Designing a minibinder against MoaE

The target is the molybdenum cofactor biosynthesis protein MoaE from the TACK group.

Target sequence: MRKQANRGVHASIIKDELDVRQIVNEMISQGEEEGALVMFLGFVKGMVNGIKVMKLKFEAYEPLASNKLAEIVRQESKEVKDIRVYHRVGELKPNDPIIYIFVSAKNRHTAFETAKRVLERVKHEVPIFKLEIREDGEYWVVGDNKRVKRSKLGNDDH

Starting binder sequence: DYIKRYEKLDKIFKKMKKEVKEIVELLEDSEDEEVKKDLETLSKLQLYADGRMKILKKNPDDDKLYKLTVNNIDIQYGLAQLMKEEHDNQ

Structure prediction before any mutation:
Amino acid sequence: MRKQANRGVHASIIKDELDVRQIVNEMISQGEEEGALVMFLGFVKGMVNGIKVMKLKFEAYEPLASNKLAEIVRQESKEVKDIRVYHRVGELKPNDPIIYIFVSAKNRHTAFETAKRVLERVKHEVPIFKLEIREDGEYWVVGDNKRVKRSKLGNDDH
Amino acid sequence: DYIKRYEKLDKIFKKMKKEVKEIVELLEDSEDEEVKKDLETLSKLQLYADGRMKILKKNPDDDKLYKLTVNNIDIQYGLAQLMKEEHDNQ
């Protein structure tokens, strides 16, 4: 039986780009004492250490990835009015958005600190696998930007 | 034959799991904070791979799950090997 951990929580694994303006307007319209909204937008770099990035491929380990996202938002929402977190999966090209984090809070300090903390928790706690496809090869990006060259485990894929 | 595909992957997984365990034992007492973080990452990857292999055993014809499981194992083994190389070069 599916847990109801995700009900009423704005946290999900998504495929498509978001309408950022719509989300911002919704969060502002719901505020009463709130006066700060912070958005972090992560997007695909075109170059890494002087090497051209061709694309990224993201995979989520479901249902754990979605449950972890919801858990983070629920826990961090005890300190702020509204948090929304969305992470894309699939193949993404340079300049495509990857992750959206929105935090609405009473003051700017809380909004910034919460956004930073949420981002770090998502990167370390949510099982999303990132494959970086560069001109010189394919690399798994693990932990704090450690790159592990993709092996030929099983059969050759390329 | 999907059952053979699963059995081949399971054999590879068990061999790599043993090799990863040896690397973990080599490094488990390290006081280096980067090594400690990498060991935690390996532990999570092993947990995920174990779970996926169990589901794949019951669903050997699930191509998407198979590819995800292969990727999980590849990451796990690759990270462990990199950790060993970094240790051996100190």
């Amino acid at each position: 039986m599916r847990k109801q951990a995700n009900r009423g929580v704005h946290a999900s694994i998504i495929k498509d780009e978001l309408d950022v303006r719509q989300i911002v307007n919704e969060m502002i319209s719901q505020g009463e004492e709130e006066g700060a909204l912070v958005m972090f937008l992560g997007f695909v770099k075109g170059m890494v250490n002087g090497i051209k990035v061709m694309k990224l491929k993201f995979e989520a380990y479901e249902p754990l990835a979605s449950n972890k996202l919801a858990e983070i938002v629920r826990q961090e929402s005890k300190e702020v009015k509204d948090i929304r977190v969305y992470h894309r999966v699939g193949e993404l090209k340079p300049n495509d958005p990857i992750i959206y984090i929105f935090v609405s809070a009473k003051n700017r300090h809380t909004a910034f600190e919460t956004a930073k903390r949420v981002l770090e928790r998502v990167k370390h706690e949510v099982p999303i696998f990132k494959l970086e496809i560069r001109e010189d090869g394919e690399y798994w990006v693990v932990g704090d930007n450690k790159r592990v060259k993709r092996s030929k485990l099983g059969n050759d894929d390329h | 034959d999907y059952i053979k595909r699963y059995e081949k992957l399971d054999k590879i997984f068990k061999k790599m799991k043993k090799e990863v365990k040896e690397i973990v034992e080599l490094l488990e007492d390290s006081e280096d904070e980067e090594v400690k973080k990498d060991l935690e990452t390996l532990s999570k990857l092993q947990l995920y791979a174990d779970g996926r292999m169990k589901i794949l055993k019951k669903n050997p014809d699930d191509d998407k799950l198979y590819k995800l499981t292969v990727n999980n194992i590849d990451i796990q083994y690759g990270l462990a090997q990199l950790m060993k190389e970094e240790h051996d070069n100190q």

All structures and binding effects here are model predictions, so experiments might show something different.

Trial 1 makes the mutations K37R, D38T, Y48M and L68G in the starting binder, our first parent sequence. On binder helix 2, K37 and D38 form salt bridges with target D144 and K146, respectively, while Y48 lies against target Y61, L64, P127 and F129. L68, on helix 3, touches target E59. Relative to the parent sequence, this set is predicted to be highly detrimental to binding. The variant cannot be placed reliably on the target, so its contacts are unknown. Losing an aromatic ring and a charge pair could both matter, as could putting a flexible glycine in a helix.

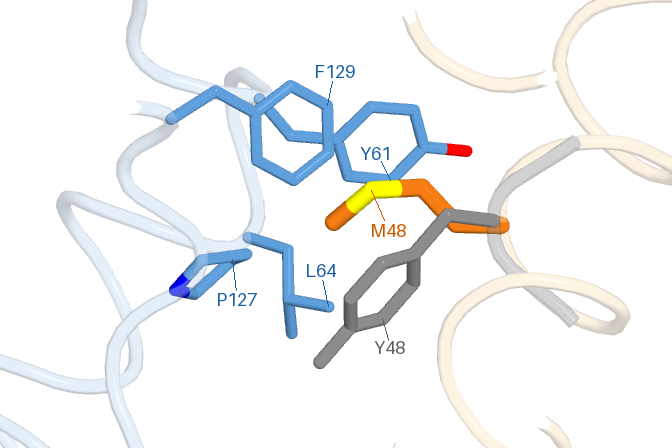
Y48M near target Y61, L64, P127 and F129, with the variant overlaid on the parent's pose and the old side chain gray, the new one orange and target residues blue. These views use one predicted model apiece and draw its polar contacts as dashes; the text follows the consensus of the predictions, so the two can differ.

Trial 2 combines L45M, L68Y, I75V and G78H. Binder L45 rests on target F129, L68 on E59, and I75 on F129 and W140, while G78 only grazes target V148. With these mutations, the modelled binder appears to bind much less tightly, and no dependable pose emerges. Valine may cover the target's aromatic rings less well, and histidine may need room that glycine does not, but we cannot separate these effects.

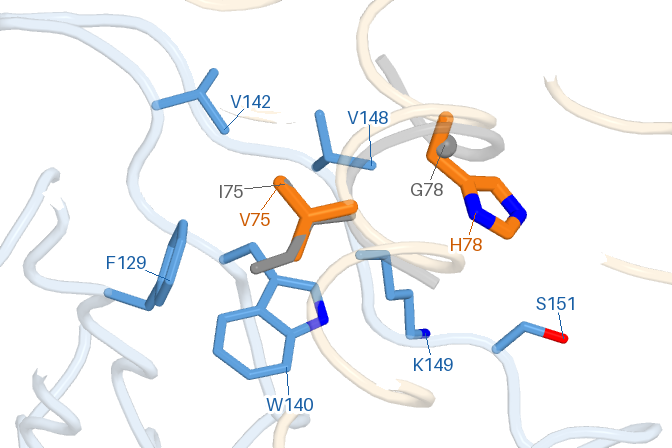
I75V and G78H with target F129, W140, V142, V148, K149 and S151.

Trial 3 introduces E34N, L45I, R52L and I75L. Binder E34 forms a salt bridge with target K146, R52 lies against target Y61, and L45 and I75 both meet target F129. Predicted binding is worse than that of the parent sequence, and the pose is uncertain. Two of the mutations remove charges, and the other two move a branch point within a hydrophobic side chain. Either kind could be responsible, since close packing depends on shape as well as size.

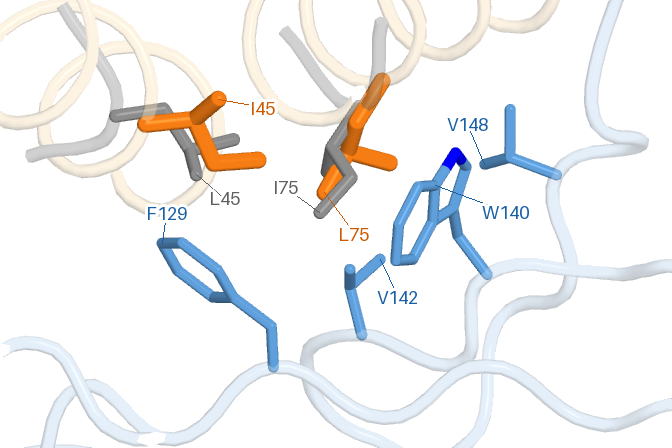
I75L and L45I with target F129, W140, V142 and V148.

Trial 4 tests K37M, R52Y, L68I and I75E. The original binder residues contact target D144, Y61, E59 and the F129/W140 pair, in that order. The combination is likely, by prediction, to be very harmful to binding. Again there is no trustworthy pose. I75E is a natural suspect, because burying a carboxylate against aromatic rings strips away its water without supplying a partner, although the other mutations may contribute.

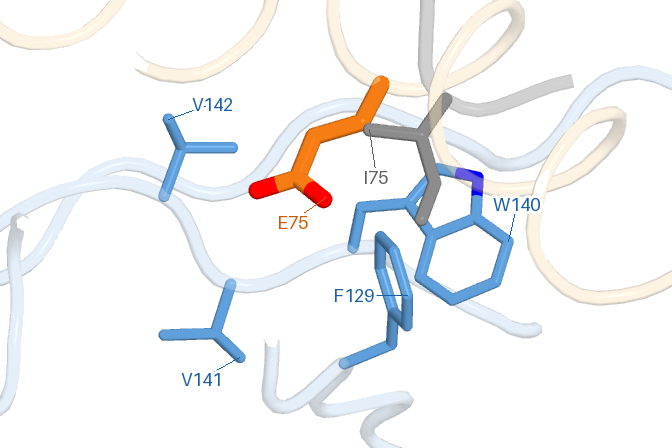
I75E with target F129, W140, V141 and V142.

Trial 5 makes only L79I. This leucine on binder helix 3 sits against V142 and V148, both on target strands. With L79I, the binder is expected to bind far less tightly, and its position on the target becomes uncertain. Here we can assign the effect to one mutation. Isoleucine is as hydrophobic as leucine but branches right beside the backbone, which may crowd the helix or put its bulk in the wrong place to meet the valines.

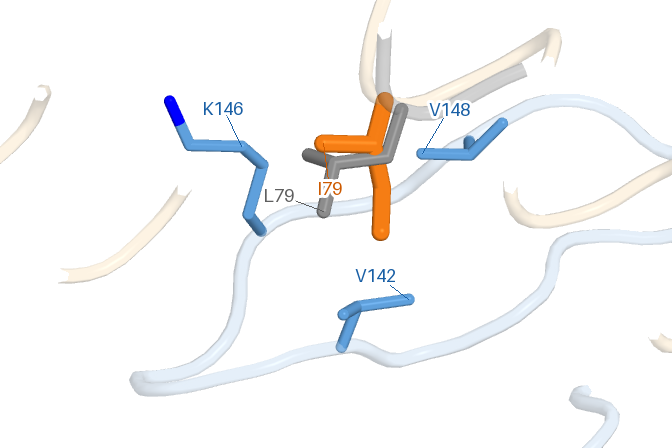
L79I, overlaid on the parent's pose, with target V142, K146 and V148.

Trial 6 combines Y48W, R52K, N71D and L82I. Binder Y48 and R52 share target Y61, N71 hydrogen bonds to target E59 and R150, and L82 leans on target K146. Computed binding after these mutations is worse than that of the parent sequence, with no reliable pose to inspect. An asparagine amide can both donate to a glutamate and accept from an arginine. Aspartate cannot normally donate and would repel E59, which is one possible explanation. The starting design remains the parent sequence.

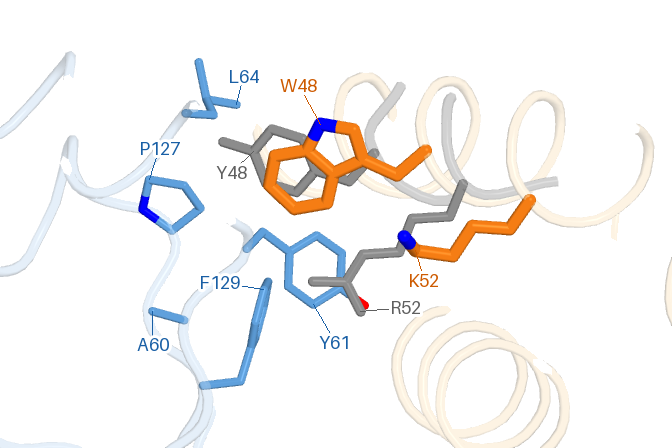
Y48W and R52K with target A60, Y61, L64, P127 and F129.

Trial 7 makes Q76W on binder helix 3, where the glutamine has no lasting contact with the target. Relative to the parent sequence, Q76W is predicted to be beneficial for binding. The tryptophan has no lasting target contact either, so the contacts do not explain the gain. It might steady the binder's own helices next to I75, but that is conjecture. Q76W is carried forward into the new parent sequence.

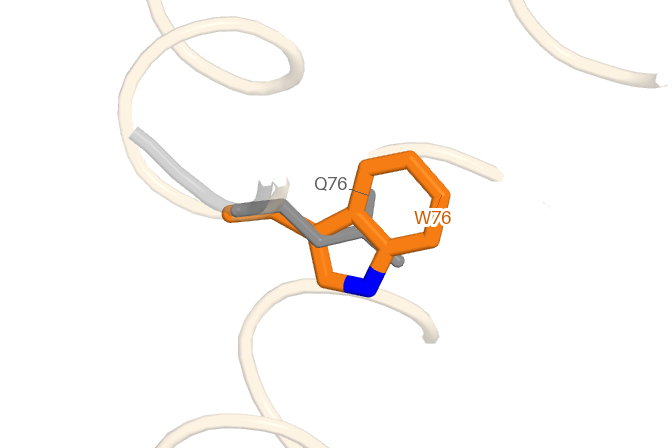
Q76W, with no target residue near enough to be drawn.

Trial 8 introduces K64E, L68F, N72L and L79F, all on binder helix 3. K64 makes no consistent target contact, L68 touches target E59, and N72 touches target F129. In this parent, L79 only brushes target V142, K146 and V148. With these mutations, the modelled binder appears to bind more tightly, and all of them pass into the parent sequence.

Binder F68 now reaches target Y61 and F129 as well as E59, L72 covers Y61 and F129, and F79 settles against V142 and V148. Binder E64 has no steady partner on the target. Elsewhere, binder R52 and Y66 gain hydrogen bonds to the target backbone at E62 and G154, respectively, while the salt bridge from binder K37 to target D144 disappears. Fuller burial of hydrophobic target surface probably drives the gain, though no single mutation can take the credit. Notice that phenylalanine, like leucine and unlike isoleucine, does not branch beside the backbone, which fits our reading of position 79.

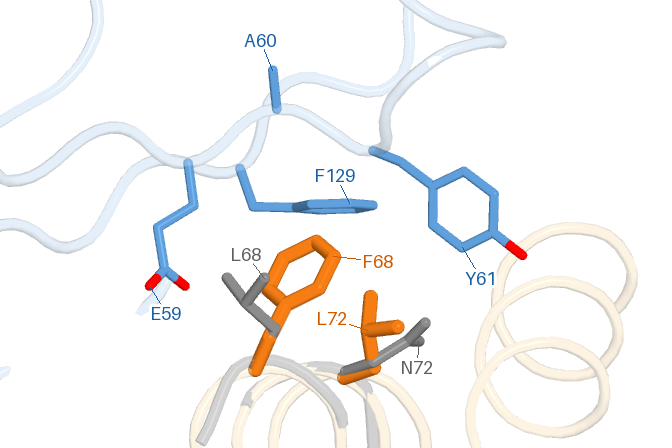
L68F and N72L with target E59, A60, Y61 and F129.

Trial 9 makes K14E on binder helix 1, at a position without steady target contact. Predicted binding is on par with that of the parent sequence, which we keep. The glutamate also finds no target partner, so the charge reversal probably happens too far from the interface to matter. The hydrogen bond from binder Y66 to target G154 drops out with no evident cost.

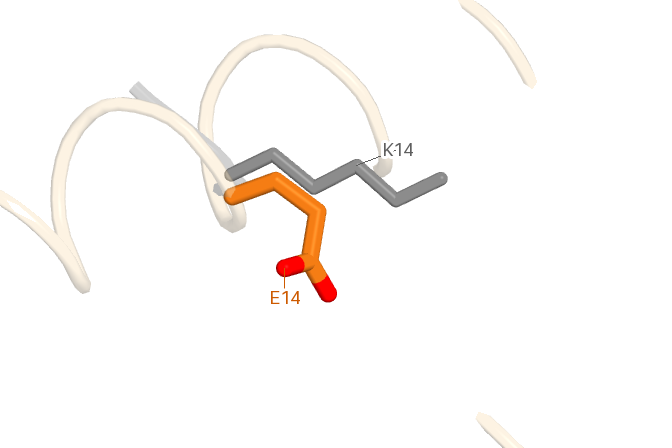
K14E, with no target residue within drawing range.

Trial 10 makes R52Y alone. Binder R52 lies along target Y61 and hydrogen bonds to the backbone of target E62. This mutation is predicted to be strongly detrimental relative to the parent sequence. The tyrosine still touches Y61, but the bond to E62 is gone. Binder Y48 also loses its backbone hydrogen bond to Y61, L72 loses contact with that residue, and the Y66 bond lapses. Arginine's long, flexible chain and hydrogen-bonding tip apparently hold this target loop in a way that a rigid ring cannot. R52Y may therefore have contributed to the result of trial 4 as well.

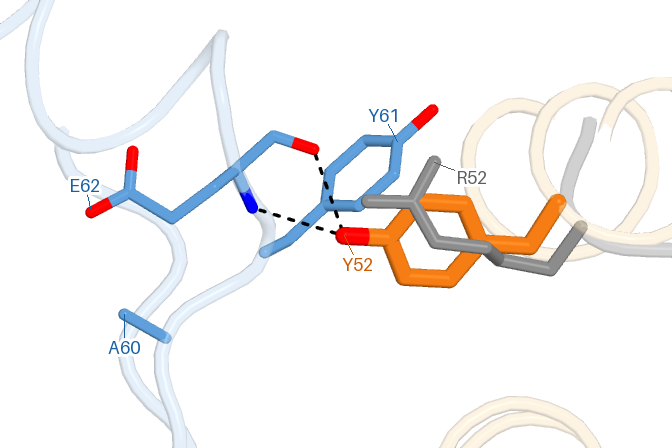
R52Y with target A60, Y61 and E62.

Trial 11 combines K8Y, K44S, I73M and L82Q. Binder K8 forms a salt bridge with target D156, K44 grazes target H124, I73 rests on target L153, and L82 lies against target K146 and V148. With these mutations, the binder is expected to bind less tightly. Y8 and S44 make no steady target contact, M73 only skims L153, and Q82 only skims K146, R147 and V148. The Y66 bond is absent too. Looser hydrophobic packing at positions 73 and 82 is a plausible cause, although neither mutation is tested alone.

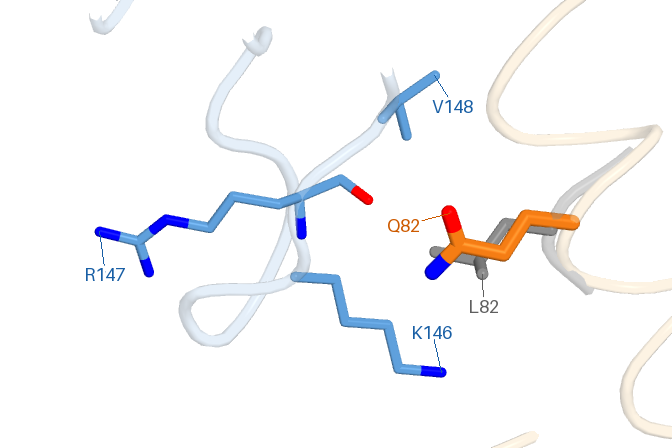
L82Q with target K146, R147 and V148.

Trial 12 makes Y66I, replacing the binder tyrosine that hydrogen bonds to the backbone of target G154. Computed binding after Y66I is about equal to that of the parent sequence, and the mutation is not kept. Isoleucine makes no lasting target contact. A hydrogen bond to a loop can be worth little when water serves just as well, and this one has already come and gone with mutations elsewhere.

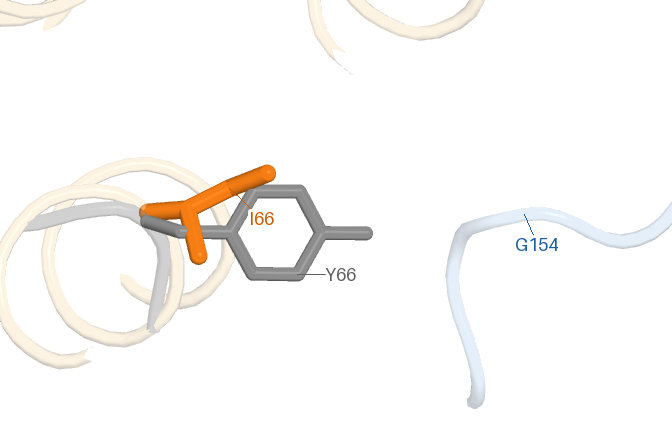
Y66I with target G154.

Trial 13 makes T41V on binder helix 2, where the threonine lightly touches target V142 and G143. Relative to the parent sequence, T41V is predicted to be neutral. Valine sits more closely on G143, and binder F79 gains contact with target K146. However, binder M16 loses target L153, binder L82 loses target V148, and the Y66 bond disappears. These gains and losses may roughly cancel, and T41 stays.

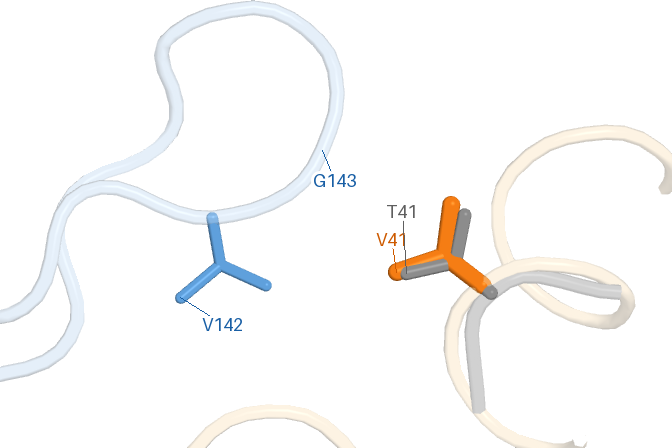
T41V with target V142 and G143.

Trial 14 makes K8Q, at the binder lysine paired with target D156. With K8Q, the modelled binder appears to bind about as tightly, so the parent sequence stands. Glutamine makes no steady target contact, and the Y66 bond again drops out. A salt bridge near the end of the target chain is probably too exposed and mobile to add much. This suggests that losing it is not the main problem in trial 11.

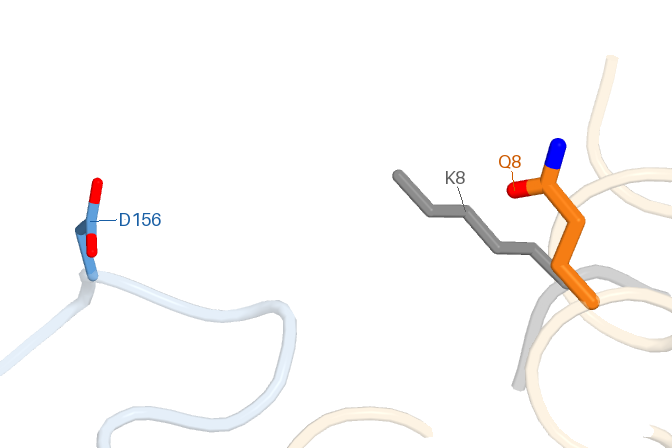
K8Q with target D156.

Trial 15 combines K44Q, Y48F, F68I and L72V. Binder K44 grazes target H124, and Y48 lies against target Y61, L64, P127 and F129. Binder F68 and L72 both cover Y61 and F129, with F68 also touching target E59. Predicted binding is worse than that of the parent sequence. Q44 has no steady target contact, and F48 preserves the tyrosine's contacts, but I68 retains only E59 and V72 only F129. The smaller side chains at 68 and 72 thus fall back to the reach these positions had at the start. That probably explains the loss and supports our interpretation of trial 8.

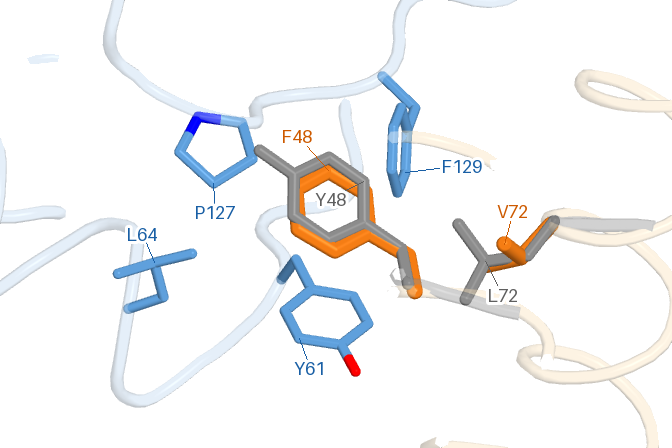
Y48F and L72V with target Y61, L64, P127 and F129.

The best design overall is the one from trial 8, carrying K64E, L68F, N72L, Q76W and L79F. It is predicted to bind far better than the starting design, and its modelled interface is a confident one.

Final binder sequence: DYIKRYEKLDKIFKKMKKEVKEIVELLEDSEDEEVKKDLETLSKLQLYADGRMKILKKNPDDDELYKFTVNLIDIWYGFAQLMKEEHDNQ

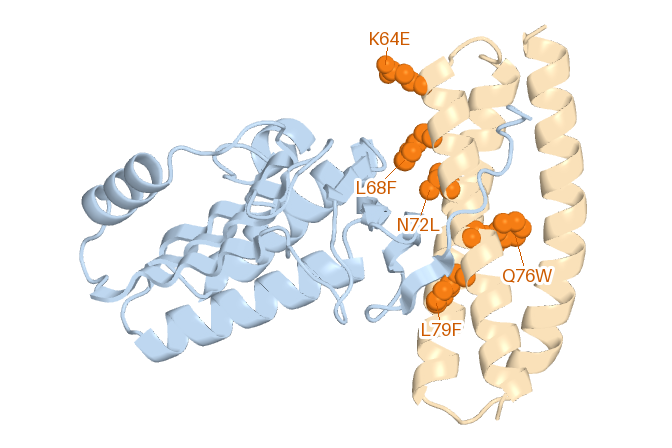
The whole final complex, with the target pale blue, the binder pale orange and side chains that differ from the start shown as orange spheres.

The predictions favor a binder that covers the target's hydrophobic surface around Y61, F129 and W140 with well-fitted side chains from helices 2 and 3. That means aromatic residues at binder positions 48 and 68, leucine at 45 and 72, and isoleucine at 75. Binder F79 and L82 extend this cover to target V142 and V148, while I12, M16, V70 and I73 gather around target L153. Tryptophan is favored at binder position 76, for reasons the contacts do not reveal.

Among polar residues, the clearest predicted preference is for arginine at binder position 52, beside target Y61 and E62. The best design also retains hydrogen bonds from binder N71 to target E59 and R150 and from binder D74 to target W140 and S151. Binder E34, D38 and E86 surround target K146, although none of these retained residues is tested alone. The peripheral contacts of binder K8 and Y66 each appear dispensable.

The predictions argue most firmly against isoleucine at binder position 79 and tyrosine at 52. With less certainty, because these mutations come in groups, they also discourage shrinking the side chains at 68 and 72, burying a charge at 75, or making position 82 polar.